# Fitting a minibinder to the carbon storage regulator

The binder covered a surface of the Xanthomonadaceae carbon storage regulator made up of an exposed strand edge, neighbouring strands, a proline-containing loop and a helix. All structures and binding effects below were computed rather than measured, and may be mistaken.

Target sequence: MPATFVRIKVRAISCHMWWQGVDPKRLPMLILTRKERESIVIADTIFVTVKKVRRCRVSLVISGSGTAVSGTYDLRIGAHLQVCEHVTVTVHEASEGRVKLDIVAPRAVPVHREEVAARIRAEMQVRGQAARLGLPLVAAL

Starting binder, 65 residues: SLKREIKRLYDELQNYLSAADLFMIIKEGRRLLKRAKSKKDREELEIIIMNAEYLYALLMRAAAQ

The two are predicted to dock like this:
Amino acid sequence: MPATFVRIKVRAISCHMWWQGVDPKRLPMLILTRKERESIVIADTIFVTVKKVRRCRVSLVISGSGTAVSGTYDLRIGAHLQVCEHVTVTVHEASEGRVKLDIVAPRAVPVHREEVAARIRAEMQVRGQAARLGLPLVAAL
Amino acid sequence: SLKREIKRLYDELQNYLSAADLFMIIKEGRRLLKRAKSKKDREELEIIIMNAEYLYALLMRAAAQ
């Protein structure tokens, strides 16, 4: 049994990318900065919440109906986590209670800060009600 | 200074709320890119512009449903 299992370079969760058959360099990457207790929303159904930021480690909570990897993850700078098919979150930088997250996802997958996602949802509700009442539709954004 | 303007634009990108905000970030980023001479400044601006364009497209798609 080769002792180099650790060297097959299981940076814990990162090995999942090699099994996708997708070249991550060909997918767009967003850089989003979040503070502790702030979230991003992916595919309208997956929440990535920053729980705690430390000098070289970040605790992320993954939740929502669109992911099979719900839970709390303690990640070092440079570590990444595949939260669903074709969607990877990487801890790029962390300092002073802030973390830069790199989000690689297909262009069709919505990726927003939670406050922006909430604004979109609220606009959709207003437009839906306006349509039912026969009122003019307002451009959401 | 150009570096301060780039930093301000990056902060705007991290705090945008609307497609109009992103459109202004794209416009200002392209304007600064014409002034930028150093490789570092140009690369930072290109990243800002690319991210703003991506997010703009996401918001416009949401608006169109």

The binder made contact through its first helix, the loop after it and its third helix. Each variant was built from the running best and compared with it.

## The strand edge and its surroundings

The first variant combined I to M at position 47 with L to F at position 55. Binder I47 had only grazed target I31, while L55 rested on target L30. Here the pair raised predicted binding greatly and became the running best. M47 packed against target I31, and F55 covered target L30 and L32. Fuller burial of this hydrophobic strand probably helped, though neither replacement was tested alone.

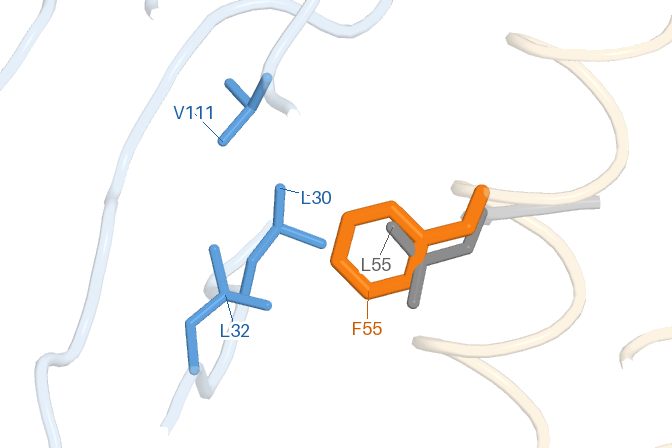
L to F at position 55 beside target L30, L32 and V111, with the old side chain gray, the new one orange and target residues blue. Each close-up shows one of several predicted models, with close polar atoms joined by dashes; the text counts only contacts that most of the models share.

Next came Y to Q at position 10 and A to R at position 63. Y10 had leaned on target I31; A63 touched target L141 and hydrogen-bonded through its backbone to target R127. Incorporating both sharply reduced predicted affinity, so they were dropped. R63 kept the backbone bond, but neither new residue preserved the hydrophobic packing, a plausible cost of two polar side chains.

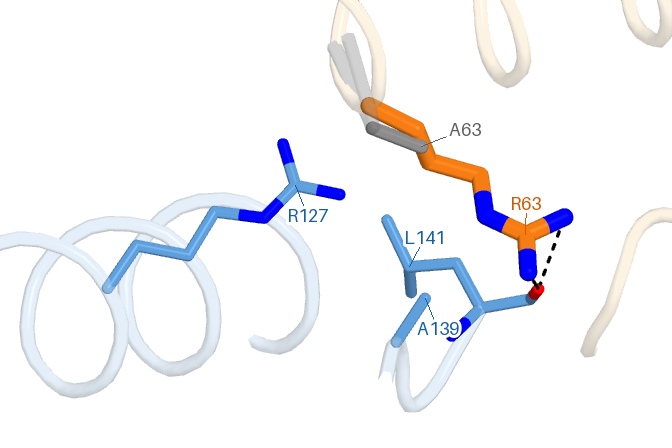
A to R at position 63, near target R127, A139 and L141.

Y to F at position 10 removed the hydroxyl from the ring lying against target I31. The takeaway was that modelled binding improved, and F10 was carried forward. It packed on target I31 and K100, while binder Q14 gained a hydrogen bond to target T33. The plain ring may have settled more easily against the lysine's hydrocarbon stem.

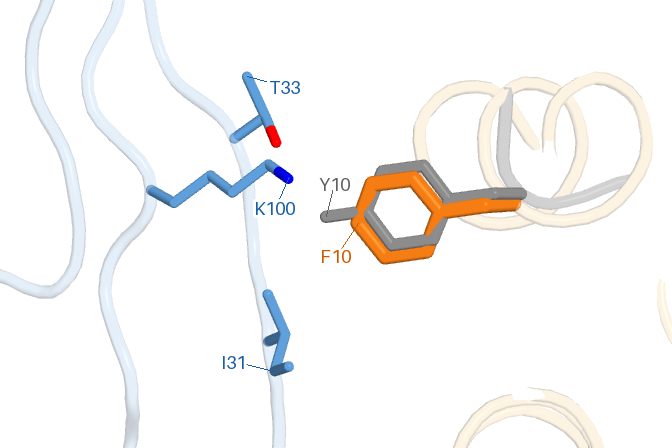
Y to F at position 10, among target I31, T33 and K100.

Q to Y at position 14 replaced a residue that hydrogen-bonded to the backbone of target I31 and T33, and to the T33 side chain. It also packed on target L32 and T33, and its backbone bonded to target R113. Probably, by the prediction, tyrosine left the binder holding far less tightly, and Q14 stayed. No reliable pose emerged. A bulky ring presumably could not reproduce an amide's paired donor and acceptor.

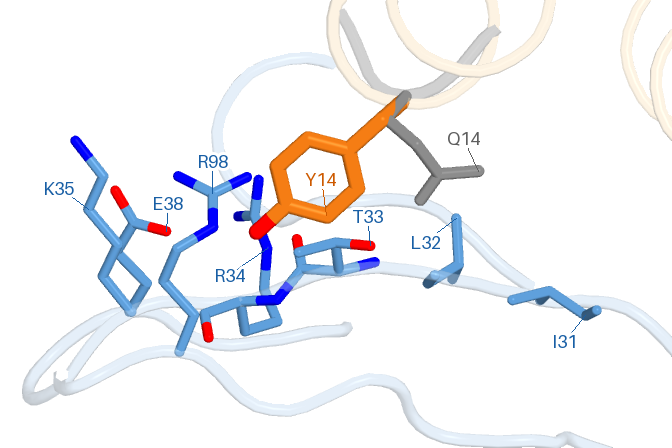
Q to Y at position 14, overlaid on the earlier pose near target I31, L32 and T33.

Another variant joined N to Q at position 51 with Q to Y at position 65. N51 had bonded to the backbone of target M29 and I31 and packed on L30; the Q65 backbone bonded to target R127. Here computed binding fell steeply, and neither was kept. Q51 lost the bond to target M29, and Y65 merely brushed target M124 and R127. The longer amide may have fitted the strand poorly, though either replacement could have been responsible.

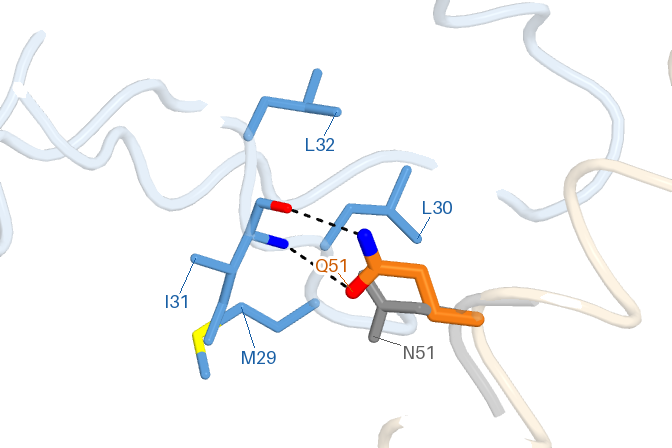
N to Q at position 51, along target M29 to L32.

## Facing the target's helix and loop

Y to W at position 16 came with L to S at position 17. Y16 had packed on target R113 and V116, and the backbones of the two positions bonded to target R113 and R119, respectively. Incorporating the pair hardly altered expected affinity, so the running best stood. W16 still packed on target V116, and both backbone bonds survived, suggesting that this binder loop relied substantially on its main chain.

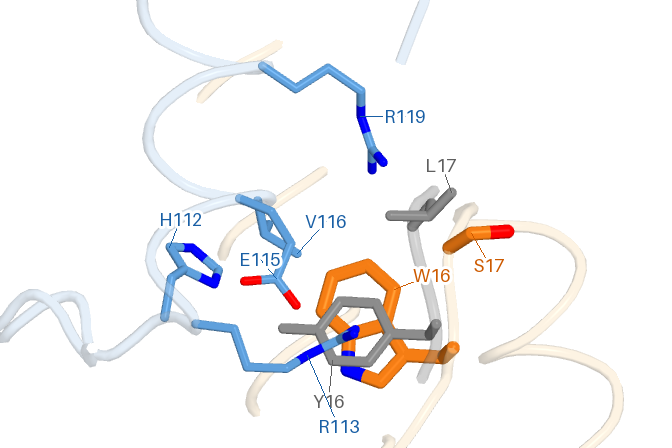
Y to W at position 16 and L to S at position 17, near target R113, V116 and R119.

L to F at position 59 was paired with R to Y at position 61. L59 had touched target I120, and R61 bonded to the backbone of target A108. The predicted takeaway was a large deterioration in binding, and the pair was discarded. F59 reached target V116 as well as I120, but Y61 found no lasting partner. Losing arginine's hold on the loop was a possible cause.

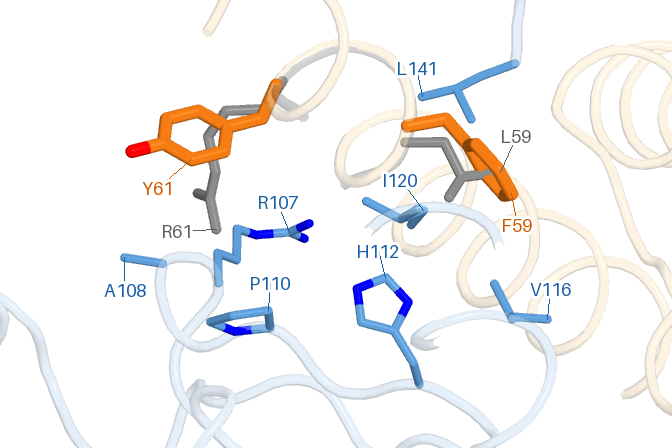
L to F at position 59 and R to Y at position 61, near target A108, V116 and I120.

Then came L to W at position 17 and F to Y at position 55. L17 had offered a backbone bond to target R119, and F55 covered target L30 and L32. The binder was predicted to hold less tightly, so neither advanced. W17 added packing on target E115 and R119, whereas Y55 only skimmed the leucines. Its hydroxyl may have suited that greasy patch poorly.

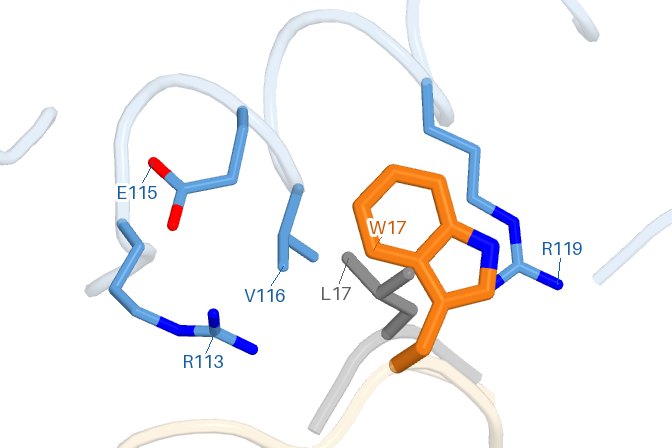
L to W at position 17, beside target E115, V116 and R119.

M to F at position 47 and L to Y at position 59 changed the residues resting on target I31 and I120, respectively. Here the replacements lowered predicted binding drastically and were set aside. Crowding by the rings was conceivable, but with no dependable pose the cause remained unclear.

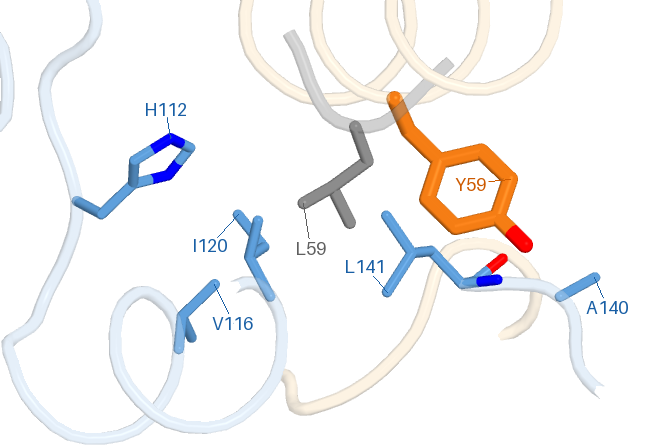
L to Y at position 59, overlaid on the earlier pose near target H112, V116 and I120.

Y to R at position 54 accompanied A to V at position 63. Y54 had packed on target P28, L30 and R107 and bonded to the V109 backbone; A63 contacted target R127 and L141. Incorporating both left modelled affinity about level, and neither was adopted. V63 kept alanine's contacts. R54 still packed on target P28 and L30 and bonded to the backbone of P28, A105 and P106, perhaps compensating for the lost ring.

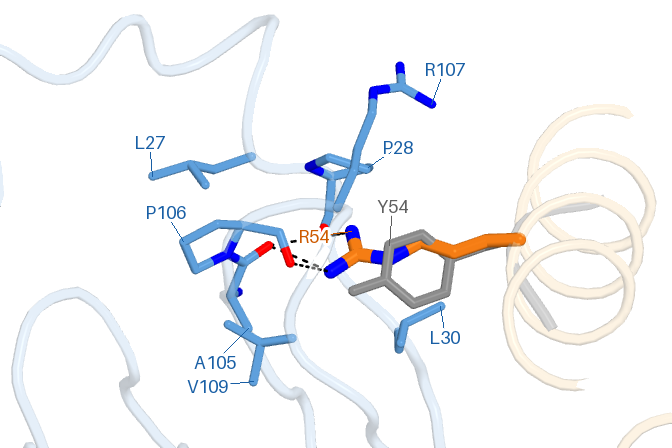
Y to R at position 54, near target P28, L30, A105 and P106.

Q to R at position 14 was also combined with A to V at position 63, changing the amide bonded to target I31 and T33 and the alanine beside target L141. The takeaway was far poorer predicted binding, leaving the running best unchanged. The variant could not be placed reliably. Since valine had just been tolerated, losing glutamine's strand bonds was the likelier cause.

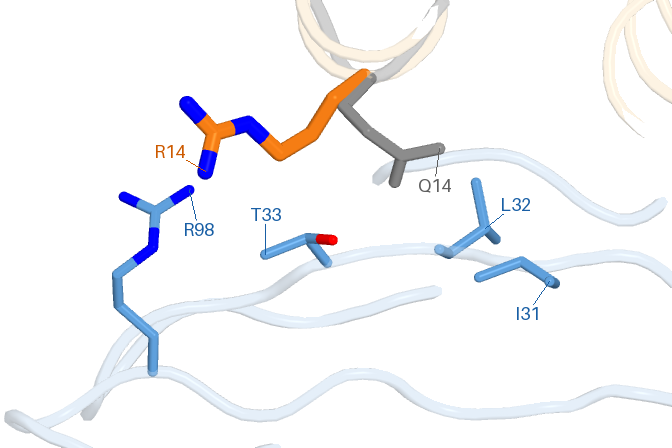
Q to R at position 14, overlaid on the earlier pose near target I31, T33 and R98.

L to K at position 17 came with L to S at position 58. The L17 backbone had bonded to target R119, and L58 lay against target P110 and H112. Probably, on the computed evidence, the pair left the binder holding more tightly, and it became the running best. K17 kept the backbone bond, S58 and binder Y16 both hydrogen-bonded to target H112, and binder M50 met target M29. A small hydroxyl may have suited the histidine better, although lysine's share was not isolated.

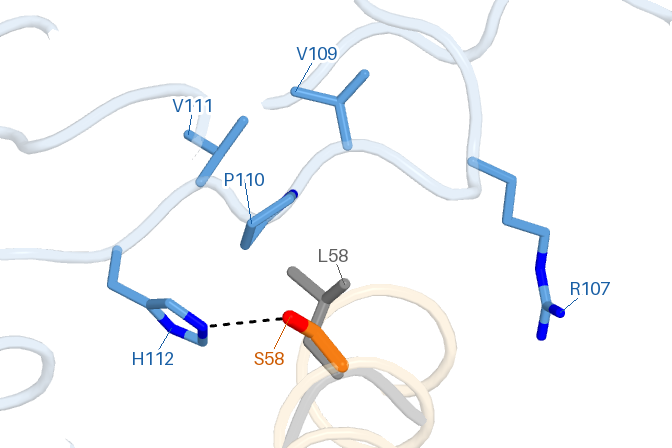
L to S at position 58, beside target P110, V111 and H112.

## Along the binder's third helix

N to V at position 51 was tried with A to R at position 62. N51 had bridged the backbone of target M29 and I31, while A62 lightly touched target I120, M124, R127 and L141. Here predicted binding dropped heavily, and both were rejected. No trustworthy pose resulted. Valine lacked the amide needed for those bonds, and arginine may also have crowded the target's helix.

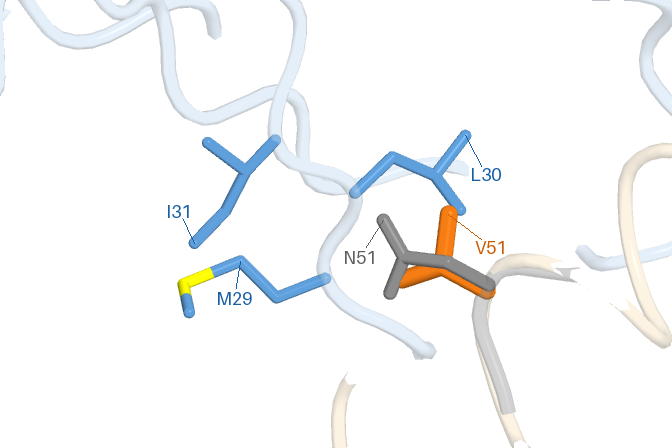
N to V at position 51, overlaid on the earlier pose at target M29, L30 and I31.

M to G at position 47 and E to Q at position 53 followed. M47 had packed on target I31; E53 had no regular partner. Incorporating them made little difference to expected affinity, and the running best remained. Neither new residue held a contact, suggesting that methionine's packing was dispensable in this design.

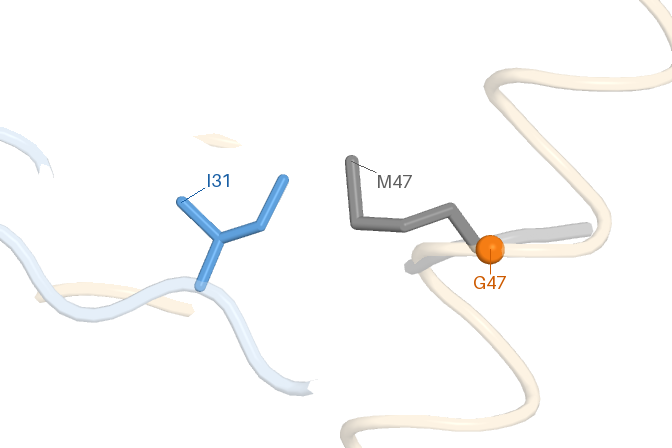
M to G at position 47, opposite target I31.

F to Y at position 10 joined N to V at position 51, altering the ring on target I31 and K100 and the amide on the target strand. The takeaway was a severe decline in modelled binding, so neither was retained. The pose was uncertain. Tyrosine had already fared worse than phenylalanine here, and removing the amide probably compounded that.

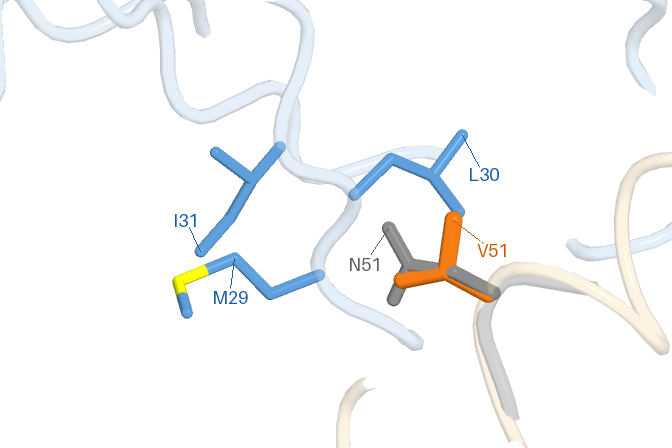
This variant's N to V at position 51, superimposed on the earlier pose by target M29, L30 and I31.

A to L at position 57 enlarged a residue with no persistent target contact. The binder was expected to hold about as tightly, and alanine stayed. Leucine also failed to engage, so its extra bulk apparently buried nothing useful.

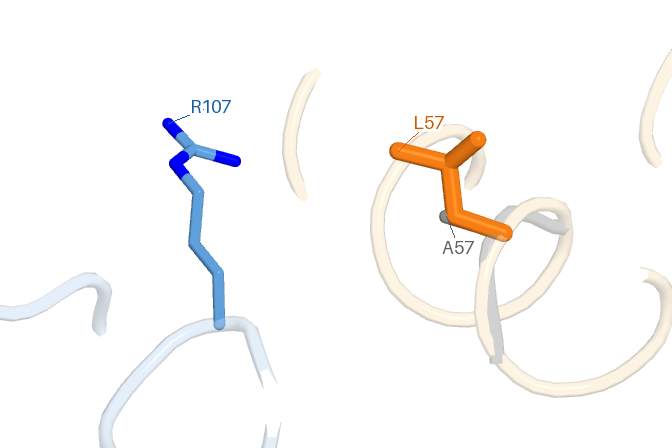
A to L at position 57, with target R107.

N to F at position 51 came with R to K at position 61. N51 had bonded to the target strand, while R61 by now bonded to the backbone of target R107 and packed on A108. Here computed binding was much lower, and the pair was dropped. No convincing pose was found. Phenylalanine could not supply the amide's bonds, a likely cause, though the shorter lysine may have contributed.

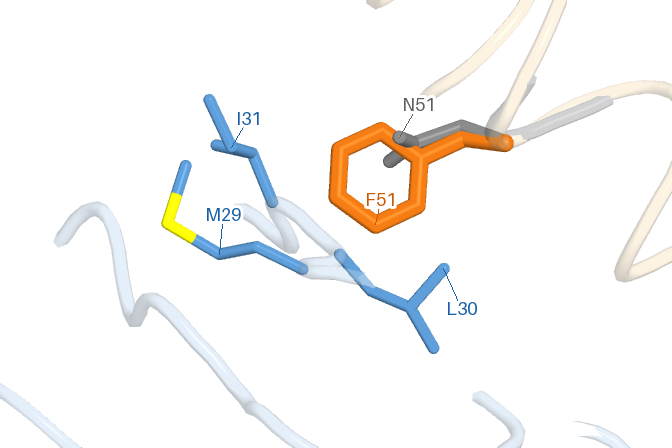
N to F at position 51, overlaid on the earlier pose at target M29, L30 and I31.

A to D at position 57 put a negative charge where alanine had made no lasting contact. Incorporating it left predicted affinity essentially unchanged, and it was not kept. Aspartate formed no stable salt bridge with target R107, consistent with a position outside the interface.

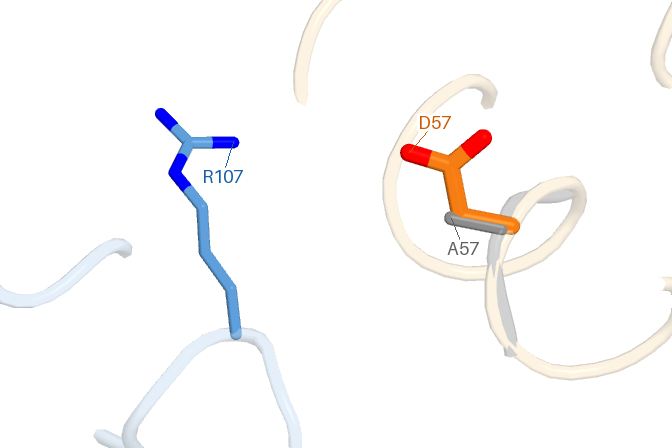
A to D at position 57, with target R107.

L to F at position 59, now alone, replaced a leucine packed on target H112 and I120. The takeaway was that modelled binding held roughly steady, so leucine remained. F59 added target V116, but binder S58 lost its bond to target H112, possibly an even trade. This pointed toward position 61 in the earlier pairing with F59, although the surrounding design had since changed.

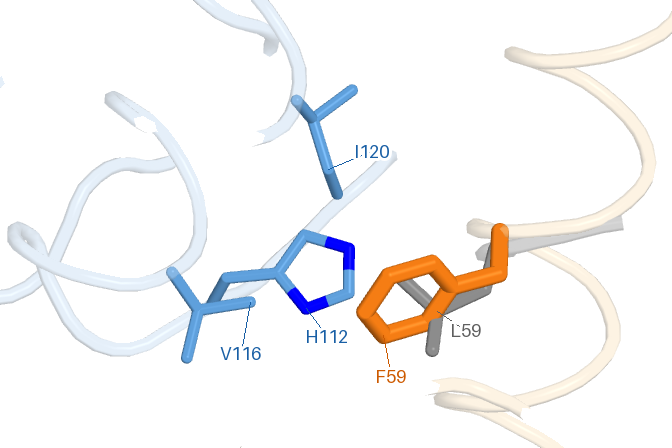
L to F at position 59, against target H112, V116 and I120.

## The whole interface

The best design carried F10, K17, M47, F55 and S58, and was predicted to bind far better than the start.

Final binder: SLKREIKRLFDELQNYKSAADLFMIIKEGRRLLKRAKSKKDREELEMIIMNAEYFYASLMRAAAQ

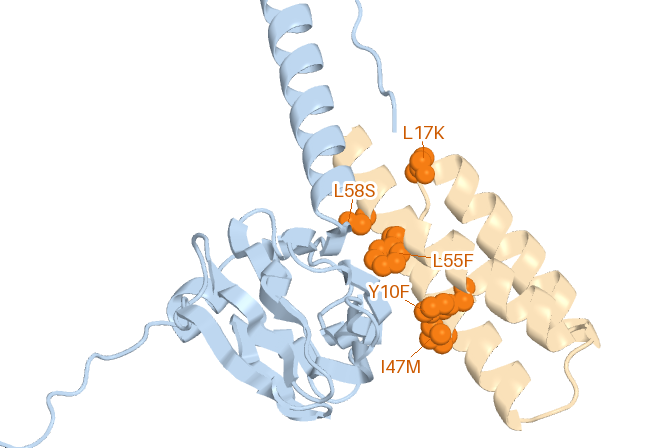
The final complex, with the target pale blue, the binder pale orange and side chains differing from the start as orange spheres.

Above all, the predictions favored binder amides that hydrogen-bonded to the target's strand backbone: glutamine at position 14 and asparagine at 51. Every variant that changed either fared far worse, although position 51 was never changed alone. Around them, the predictions favored nonpolar rings, with F10 on target I31 and K100 and F55 on target L30 and L32.

Farther along, they favored a design with a small hydroxyl at position 58 beside target H112, leucine or phenylalanine at 59 against target I120, and arginine at 61 reaching the target loop's backbone. Binder positions 16, 17, 47, 53, 54, 57 and 63 each tolerated at least some change. The predictions argued against disturbing the two amides, adding polar groups at 10 or 55, and assuming that a larger side chain would bind better simply because it touched more of the target.